Side-chain swaps in an antibody Fv against a bacterial helix-turn-helix XRE domain protein

The target was a bacterial helix-turn-helix XRE domain protein: MSGIRSPKELGEALRQKRKAKGLTQTAAGKPVNLVQSKISQIENGTLAIELSTLFRLLAALDLELVVQPRQKHEIKGDEW

The starting antibody Fv was: VH: QITLKESGPTLVKPTQTLTLTCTVSGFSLTDYDVHWIRQPPGKALEWLGVIDDDGFTAYNAAFMSRLTITKDNSKNQVVLTMNNMDPVDTATYYCARTHDDRNTLRYWGQGTLVTVSS VL: DIQMTQSPSSLSASVGDRVTITCKASQDIGDILAWYQQKPGKAPKLLIYDASTRETGVPDRFSGSGYGTDFTFTISSLQPEDIATYFCQQYYSRPHTFGQGTKLEIK

Modelled complex:
Amino acid sequence: MSGIRSPKELGEALRQKRKAKGLTQTAAGKPVNLVQSKISQIENGTLAIELSTLFRLLAALDLELVVQPRQKHEIKGDEW
Amino acid sequence: QITLKESGPTLVKPTQTLTLTCTVSGFSLTDYDVHWIRQPPGKALEWLGVIDDDGFTAYNAAFMSRLTITKDNSKNQVVLTMNNMDPVDTATYYCARTHDDRNTLRYWGQGTLVTVSS
Amino acid sequence: DIQMTQSPSSLSASVGDRVTITCKASQDIGDILAWYQQKPGKAPKLLIYDASTRETGVPDRFSGSGYGTDFTFTISSLQPEDIATYFCQQYYSRPHTFGQGTKLEIK
């Protein structure tokens, strides 16, 4: 399991959750006052949004953020 | 000017596969979703499915076992394929594009009547 | 799937009359509802979206209202060119679903 490490990865997770709920981008945007095109840009990772807007969108999609330590990649060969 | 136009056969025999092409102009298929809707004579509109700007497809569960929507962005074409046609599938078939800011269907093709008959 | 129940199924009215058509959603769809006009042999034409917003070029006599599950479409003063079938449609979730339609005729 890996965490989300970019706006593009976050956007894809939001898209998958929205689609799992059967919602159109219009419907997902209404609770946060974002039109369909802005939701599309968020899902593609191309729109900068305020943290308050992100948390409202997460709440509307029944999602929450978990902050966790970044997992180190396995290093082949010598280890310290 | 934004246009959509459905083309394909107007008469299909039972069990045959229907292939309809929606040719679009005035917009890019990489920017907008295109939907397929049908209307049996004298009956309500039925949503068949959609192909999104990114190529994701969604189908009405009632039809999904025999329905495929594909597109070619460079040719401005969206293709509906519906297998195993039956006389109850006789309908006018429309393709439509969404509104700029909404998922409503603002732009419609003229429609093409497909009759399924022996 | 969200069912859209429209009433009446047909309506006969005189020029100048106020016409009201209702649409009920089987679940809360907010204001994510559209109304279409369809004349015989033609594709549907979008009139109202977001329950109450008129599409560009749609005359002021056409209006819509409602929120949640109950929606109303009104023609304030019927004109001869308004003879058509009218449909509601939800676009809250897929599959998009349409009302059965209301056929409007002039007496």
């Amino acid at each position: 399991m890996s965490g989300i490490r970019s706006p593009k990865e976050l956007g894809e997770a939001l898209r998958q959750k929205r689609k799992a709920k059967g919602l159109t981008q219009t419907a997902a945007g209404k609770p946060v006052n974002l039109v369909q095109s802005k939701i599309s840009q968020i899902e593609n990772g191309t729109l900068a949004i305020e943290l308050s807007t992100l948390f409202r969108l997460l709440a509307a999609l029944d999602l929450e953020l978990v902050v966790q330590p970044r997992q180190k990649h396995e290093i082949k060969g010598d280890e310290w | 000017q934004i246009t959509l136009k459905e083309s394909g056969p107007t008469l299909v025999k039972p069990t045959q596969t229907l292939t309809l092409t929606c040719t679009v102009s005035g917009f890019s298929l990489t920017d907008y979703d295109v939907h397929w809707i049908r209307q049996p004579p004298g009956k309500a509109l039925e949503w068949l499915g959609v192909i999104d700007d990114d190529g994701f497809t969604a189908y009405n569960a009632a039809f999904m076992s025999r329905l495929t929507i594909t597109k070619d962005n460079s040719k401005n074409q969206v293709v509906l394929t519906m297998n195993n046609m039956d006389p109850v599938d006789t309908a006018t078939y429309y393709c439509a594009r969404t509104h700029d800011d909404r998922n409503t269907l603002r732009y419609w093709g003229q429609g093409t009547l497909v009759t399924v008959s022996s | 799937d969200i069912q859209m129940t429209q009433s009446p199924s047909s309506l006969s009215a005189s020029v100048g009359d106020r016409v009201t058509i209702t649409c009920k959603a089987s679940q809360d769809i907010g204001d994510i509802l559209a109304w279409y006009q369809q004349k015989p042999g033609k594709a549907p034409k979008l009139l109202i979206y977001d329950a109450s917003t008129r599409e560009t070029g749609v005359p002021d006599r056409f209006s819509g209202s409602g929120y949640g599950t109950d929606f109303t479409f009104t023609i304030s003063s019927l004109q001869p060119e308004d003879i058509a079938t009218y449909f509601c449609q939800q676009y809250y979730s897929r599959p998009h679903t349409f009302g059965q339609g209301t056929k409007l005729e002039i007496k």

Binder residues are prefixed H: (heavy chain) or L: (light chain), target residues have no prefix, and numbering is sequential along each chain. All structures and effects described here were predicted by computation and may not reflect real binding.

The site centred on the target's Gly22–Thr24 loop and the helix running on through Thr26, Ala27 and Lys30. CDR-H2 faced Arg15 and Lys19, CDR-L1 and CDR-L2 faced Lys30, and CDR-H3 and CDR-L3 covered the stretch between, with CDR-H3 also reaching Gln36. Each design was built on and compared with the best so far, termed the incumbent.

Carrying H:Phe56→Gln, H:Asp101→Asn and L:Tyr91→Ser, the binder was predicted to bind worse than the starting Fv. The swaps removed the aromatic rings lying against Lys19 and Thr26 and neutralised a residue whose backbone bonded to Gln36. No reliable pose emerged to explain the decline, and the start remained the incumbent.

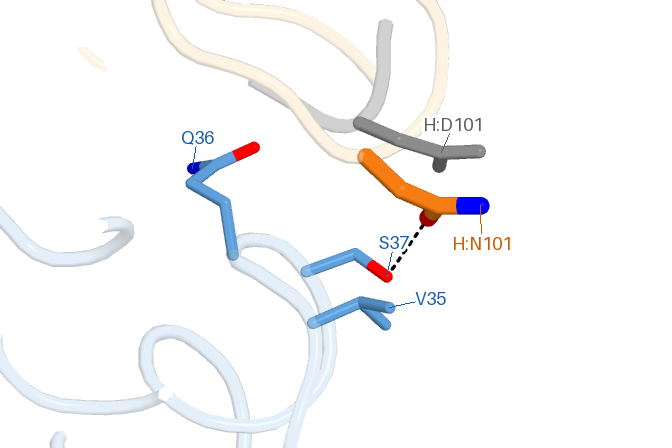
H:Asp101→Asn beside Val35, Gln36 and Ser37, with the old side chain gray, the new one orange and target residues blue. These views use one predicted model apiece and draw its polar contacts as dashes; a bond that most other predictions lack is treated as absent in the text.

With H:Asp54→Asn and H:Asn103→Gln, the binder was expected to attach less firmly. H:Asp54 had formed a salt bridge with Arg15, and H:Asn103 had hydrogen-bonded to Thr26. The lost charge or the longer amide could have been responsible, but the variant could not be placed with confidence.

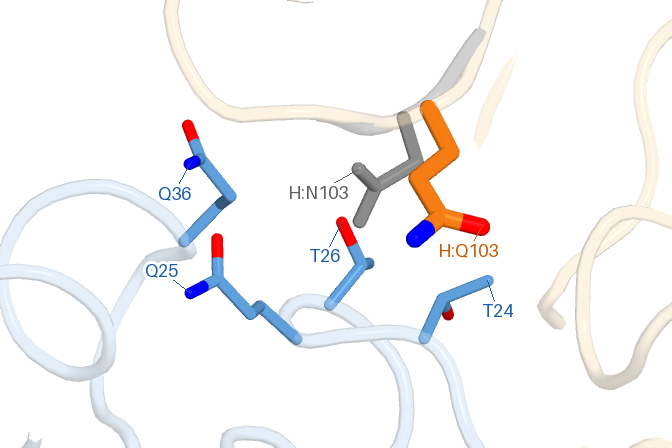
H:Asn103→Gln laid onto the earlier design's pose, near Thr24, Gln25, Thr26 and Gln36.

With H:Phe56→Asp, H:His99→Gly and H:Arg102→Ser, the modelled complex appeared far more stable than the incumbent. H:Asp56 formed a salt bridge with Lys19, where phenylalanine had only rested against it. H:Ser102 removed a positive charge from beside Lys30 and grazed Thr26 and Gln36. H:Gly99 brushed Gln36, where histidine had held no steady contact, and H:Asp101 settled against Val35. A better charge match to the lysines was a plausible cause, although no swap was isolated. This design became the incumbent.

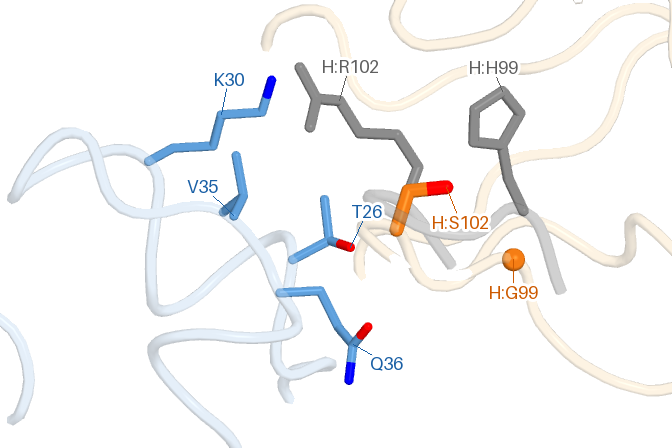
H:Arg102→Ser and H:His99→Gly with Thr26, Lys30, Val35 and Gln36.

For L:Gly30→Ile, predicted affinity improved over the incumbent. Glycine had made no lasting contact, whereas isoleucine lay against Lys30, probably covering the hydrocarbon stem that carries the lysine's charge. The swap was kept.

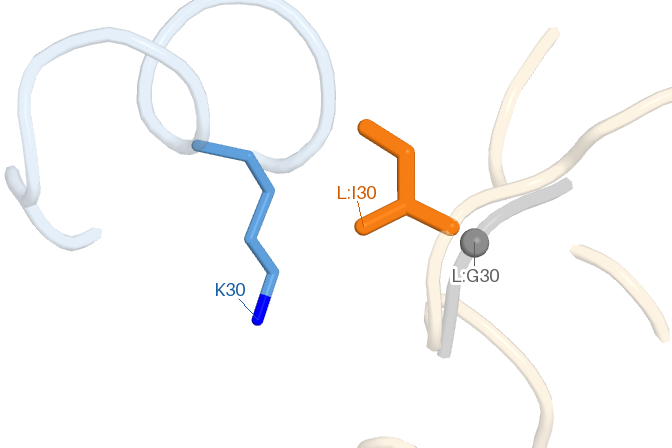
L:Gly30→Ile beside the target's Lys30.

The binder bearing L:Asp50→Glu and L:Pro95→Arg was predicted to hold the target far better than the incumbent. Glutamate, longer by a methylene, kept the salt bridge to Lys30 and added packing against it. Neither residue at L:95 engaged the target steadily, but neighbouring L:Arg94 now lay against Lys19, with its charge near those of Arg18 and Lys19. The gain could have come from the fit around Lys30, from CDR-L3 shifting without its proline, or from both. Both swaps were carried forward.

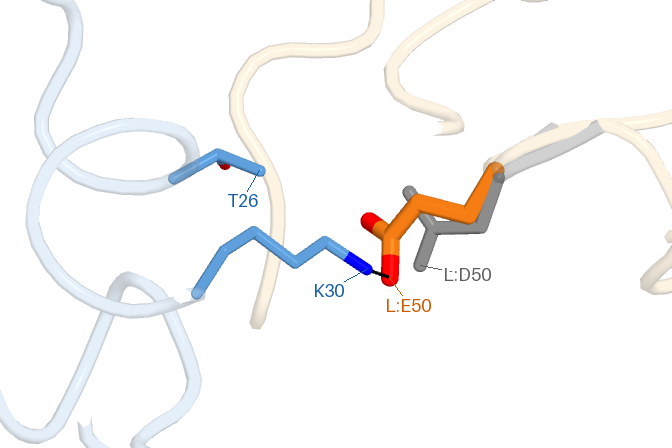
L:Asp50→Glu with Thr26 and Lys30.

The variant with L:Ser93→Gly and L:Arg94→Lys probably bound less strongly, according to the prediction. L:93 remained in marginal contact with Gly22 and Thr24. Lysine kept the backbone bond to Gly22 and gained a hydrogen bond to the Lys19 backbone, but lacked arginine's packing against Lys19 and Leu23. That loss, or a loop loosened by glycine, may have accounted for the decline.

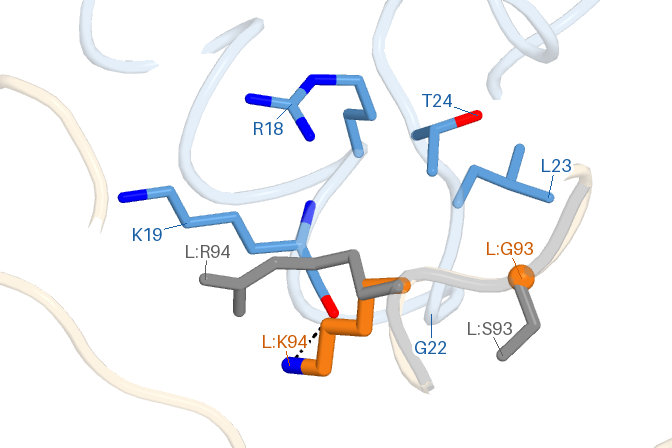
L:Arg94→Lys and L:Ser93→Gly with Lys19, Gly22, Leu23 and Thr24.

Carrying H:Asp54→Glu, L:Ile32→Ser and L:Glu50→Val, the binder was computed to bind far worse than the incumbent. H:Glu54 still paired with Arg15 and Lys19. However, serine gave up isoleucine's packing across Thr26, Ala27 and Lys30, valine could not form the Lys30 salt bridge, and CDR-H3 lost contacts with Thr26, Val35 and Gln36. The light-chain swaps were therefore the likelier causes.

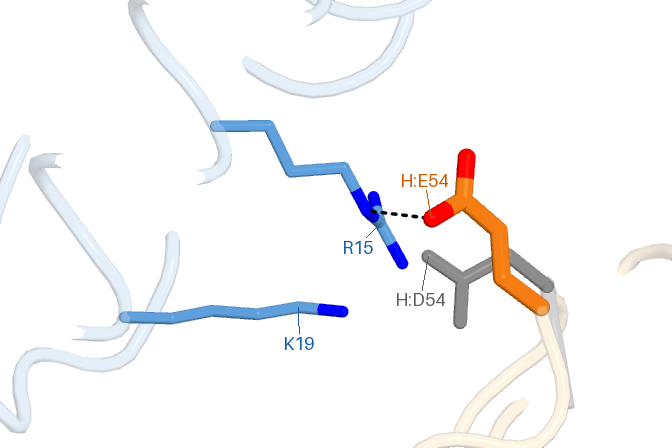
H:Asp54→Glu with Arg15 and Lys19.

With H:Arg106→Ala and L:His96→Ser, the binder was expected to attach about as firmly as the incumbent. H:106 had no steady contact before or after, and serine lost only a glancing contact with Thr24. Both side chains seemed to contribute little, and neither swap was adopted.

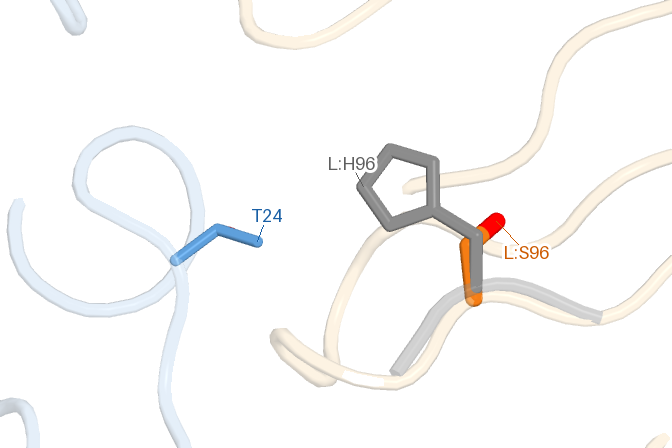
L:His96→Ser with Thr24.

With L:Ile32→Leu and L:Arg94→Lys, the modelled complex appeared far less stable. Leucine met the same target residues as isoleucine, while lysine kept the Gly22 backbone bond but lost the packing against Lys19, Gly22 and Leu23. Both designs containing L:Lys94 had thus declined, suggesting that arginine's packing mattered, though the contacts did not clearly explain the larger drop here.

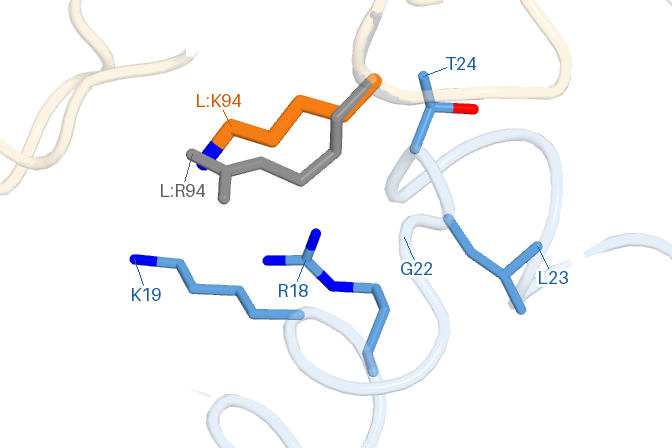
L:Arg94→Lys with Arg18, Lys19, Gly22 and Leu23.

For L:Ile32→Val, predicted affinity showed no real departure from the incumbent. The smaller, still β-branched side chain held Thr26 and Lys30 but no longer pressed on Ala27. New packing of L:Asp31 against Lys30 and L:Glu50 against Thr26 may have compensated. Isoleucine was retained.

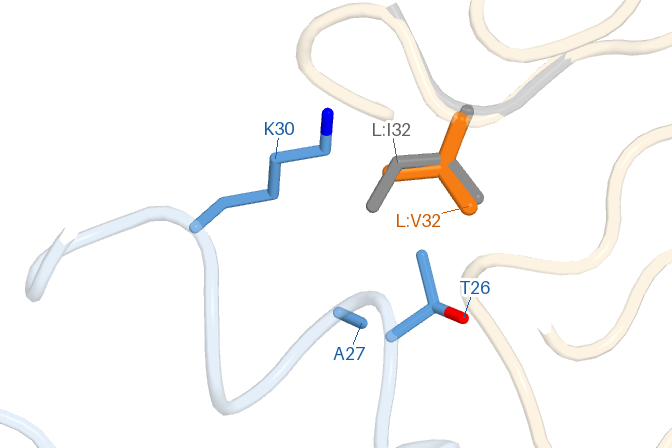
L:Ile32→Val with Thr26, Ala27 and Lys30.

The binder bearing H:Asn103→Tyr was predicted to stick far worse than the incumbent. Asparagine had hydrogen-bonded to the backbone of Gln25 and Thr26 and to the Thr26 side chain. Tyrosine lay against Thr24, Gln25 and Gln36 without those bonds, while H:Asp101 lost its hold on Val35 and Gln36 and H:Asp54 lost its bridge to Arg15. The ring was probably too large for this polar niche and displaced the heavy-chain loops.

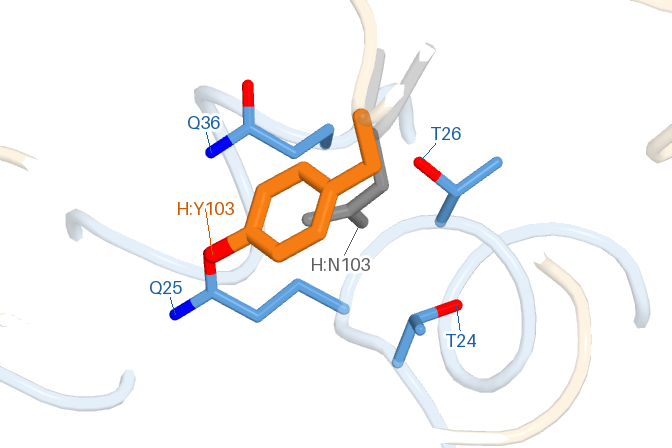
H:Asn103→Tyr with Thr24, Gln25, Thr26 and Gln36.

As modelled, the variant with H:Asp54→Thr and H:Asn103→Ser probably bound less strongly. Threonine touched Arg15 but, being neutral, lost the salt bridges to Arg15 and Lys19. Serine preserved the hydrogen bonds to Thr26, though not the packing against it or the bond to Gln25. Either loss could have contributed.

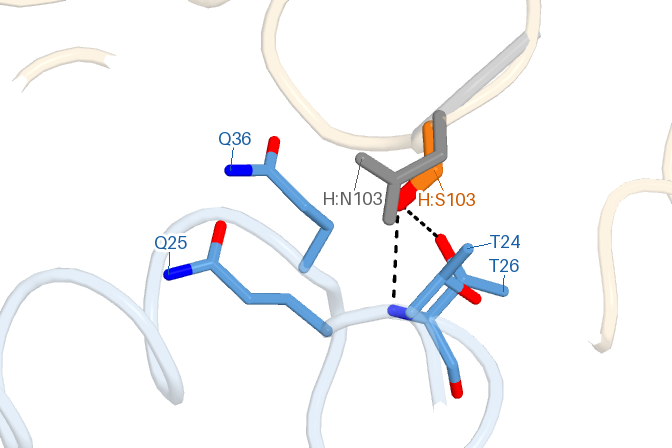
H:Asn103→Ser with Thr24, Gln25, Thr26 and Gln36.

Carrying H:Asp53→Tyr and L:Tyr92→Ile, the binder was predicted to bind worse than the incumbent. H:Asp53 had only skimmed Arg15, Ser40 and Asn44, whereas tyrosine leaned on Asn44 and hydrogen-bonded to it. L:Ile92 kept the backbone-mediated bonds to Thr24 and the contact with Ala27 but no longer reached Leu23. Losing that hydrophobic contact, or the acid near Arg15, apparently outweighed any gain at Asn44.

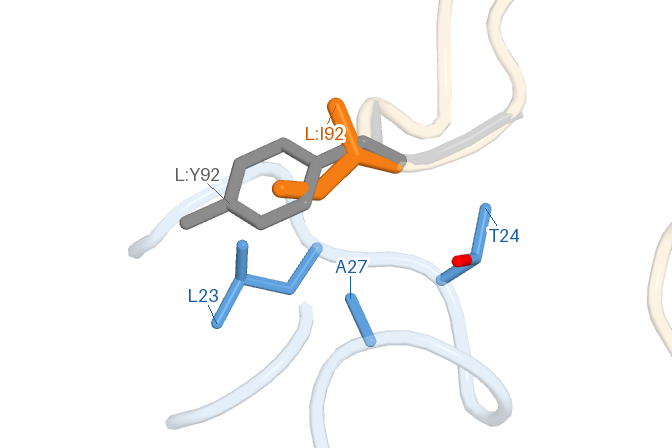
L:Tyr92→Ile with Leu23, Thr24 and Ala27.

With L:His96→Phe, the binder was expected to attach with roughly equal firmness. Each ring made only faint contact with Thr24, consistent with the earlier tolerance of serine here. Histidine stayed in the incumbent.

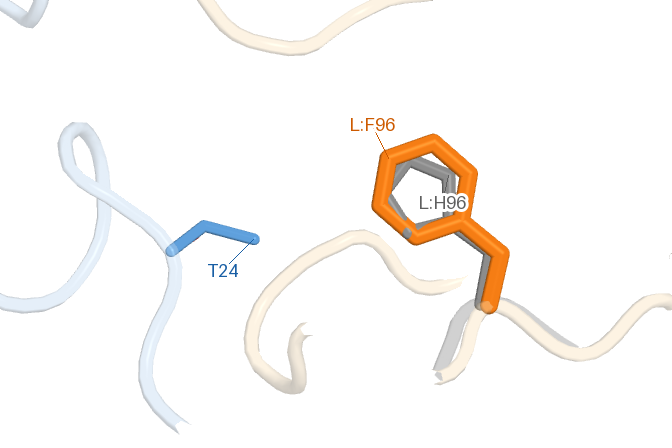
L:His96→Phe with Thr24.

With L:Ile32→Glu, the computed complex appeared far less stable than the incumbent. Isoleucine had covered Thr26, Ala27 and Lys30, and no dependable pose was obtained for glutamate. Despite the nearby lysine, the position seemed to need nonpolar packing, perhaps because a carboxylate would be partly buried close to L:Asp31 and L:Glu50.

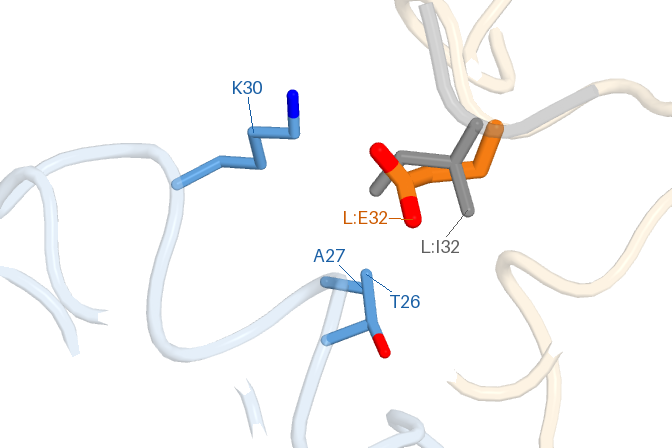
L:Ile32→Glu with Thr26, Ala27 and Lys30.

For H:Asn103→Pro, L:Glu50→Asp and L:Arg94→Ile, predicted affinity declined steeply from the incumbent. Proline, which cannot donate hydrogen bonds, kept only packing against Thr26, and H:Asp101 lost its contacts with Val35, Gln36 and Ser37. L:Asp50 retained the Lys30 salt bridge without the packing, while L:Ile94 preserved arginine's packing and backbone bond and also reached Thr24. Disruption of CDR-H3 was the most plausible cause, though it was not isolated.

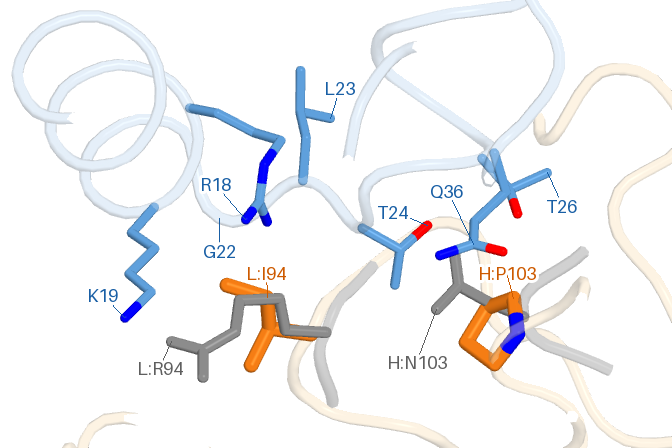
L:Arg94→Ile and H:Asn103→Pro with Lys19, Gly22, Leu23, Thr24, Thr26 and Gln36.

The binder bearing L:Asp31→Glu, L:Ile32→Thr and L:Tyr91→Ser was predicted to stick far worse than the incumbent. L:Glu31 kept the Lys30 salt bridge and added packing. Threonine, however, rested on Ala27 alone, and serine kept its backbone bond to Thr24 but lost the ring's contact with Thr26. Uncovering Thr26 probably contributed to the decline.

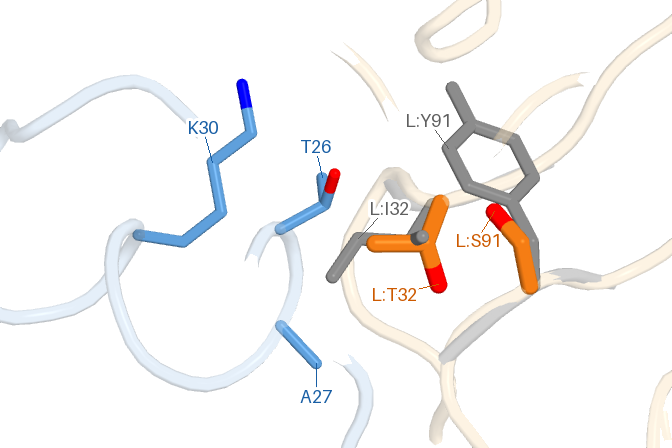
L:Ile32→Thr and L:Tyr91→Ser with Thr26, Ala27 and Lys30.

The best design overall combined H:Phe56→Asp, H:His99→Gly, H:Arg102→Ser, L:Gly30→Ile, L:Asp50→Glu and L:Pro95→Arg. It was predicted to bind far better than the start, through a confidently modelled interface.

Its sequence was: VH: QITLKESGPTLVKPTQTLTLTCTVSGFSLTDYDVHWIRQPPGKALEWLGVIDDDGDTAYNAAFMSRLTITKDNSKNQVVLTMNNMDPVDTATYYCARTGDDSNTLRYWGQGTLVTVSS VL: DIQMTQSPSSLSASVGDRVTITCKASQDIIDILAWYQQKPGKAPKLLIYEASTRETGVPDRFSGSGYGTDFTFTISSLQPEDIATYFCQQYYSRRHTFGQGTKLEIK

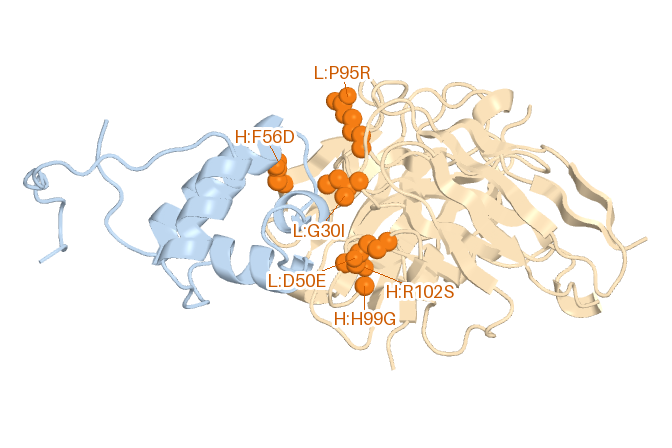
The whole final complex, with the target pale blue, the binder pale orange and side chains that differ from the start as orange spheres.

Overall, the predictions favoured acidic side chains facing both basic ends of the site: H:Asp52, H:Asp54 and H:Asp56 around Arg15 and Lys19, and L:Asp31 and L:Glu50 at Lys30. They also favoured nonpolar cover of the Thr26–Lys30 helix, from isoleucine at L:30 and isoleucine or valine at L:32. In the middle, the preferred binder used the compact, hydrogen-bonding H:Asn103 at Gln25 and Thr26, supported by backbone bonds from H:Asp101 to Gln36 and from CDR-L3 to Gly22 and Thr24. The packing of L:Tyr91, L:Tyr92 and L:Arg94 seemed worth keeping, although that evidence came only from combined swaps, whereas L:96 and H:106 tolerated the changes tried. The predictions argued most directly against a bulky ring at H:103 and an acid at L:32, and more tentatively against proline at H:103, small polar residues at L:32, lysine at L:94, a positive charge at H:102 and removal of the salt-bridging acids.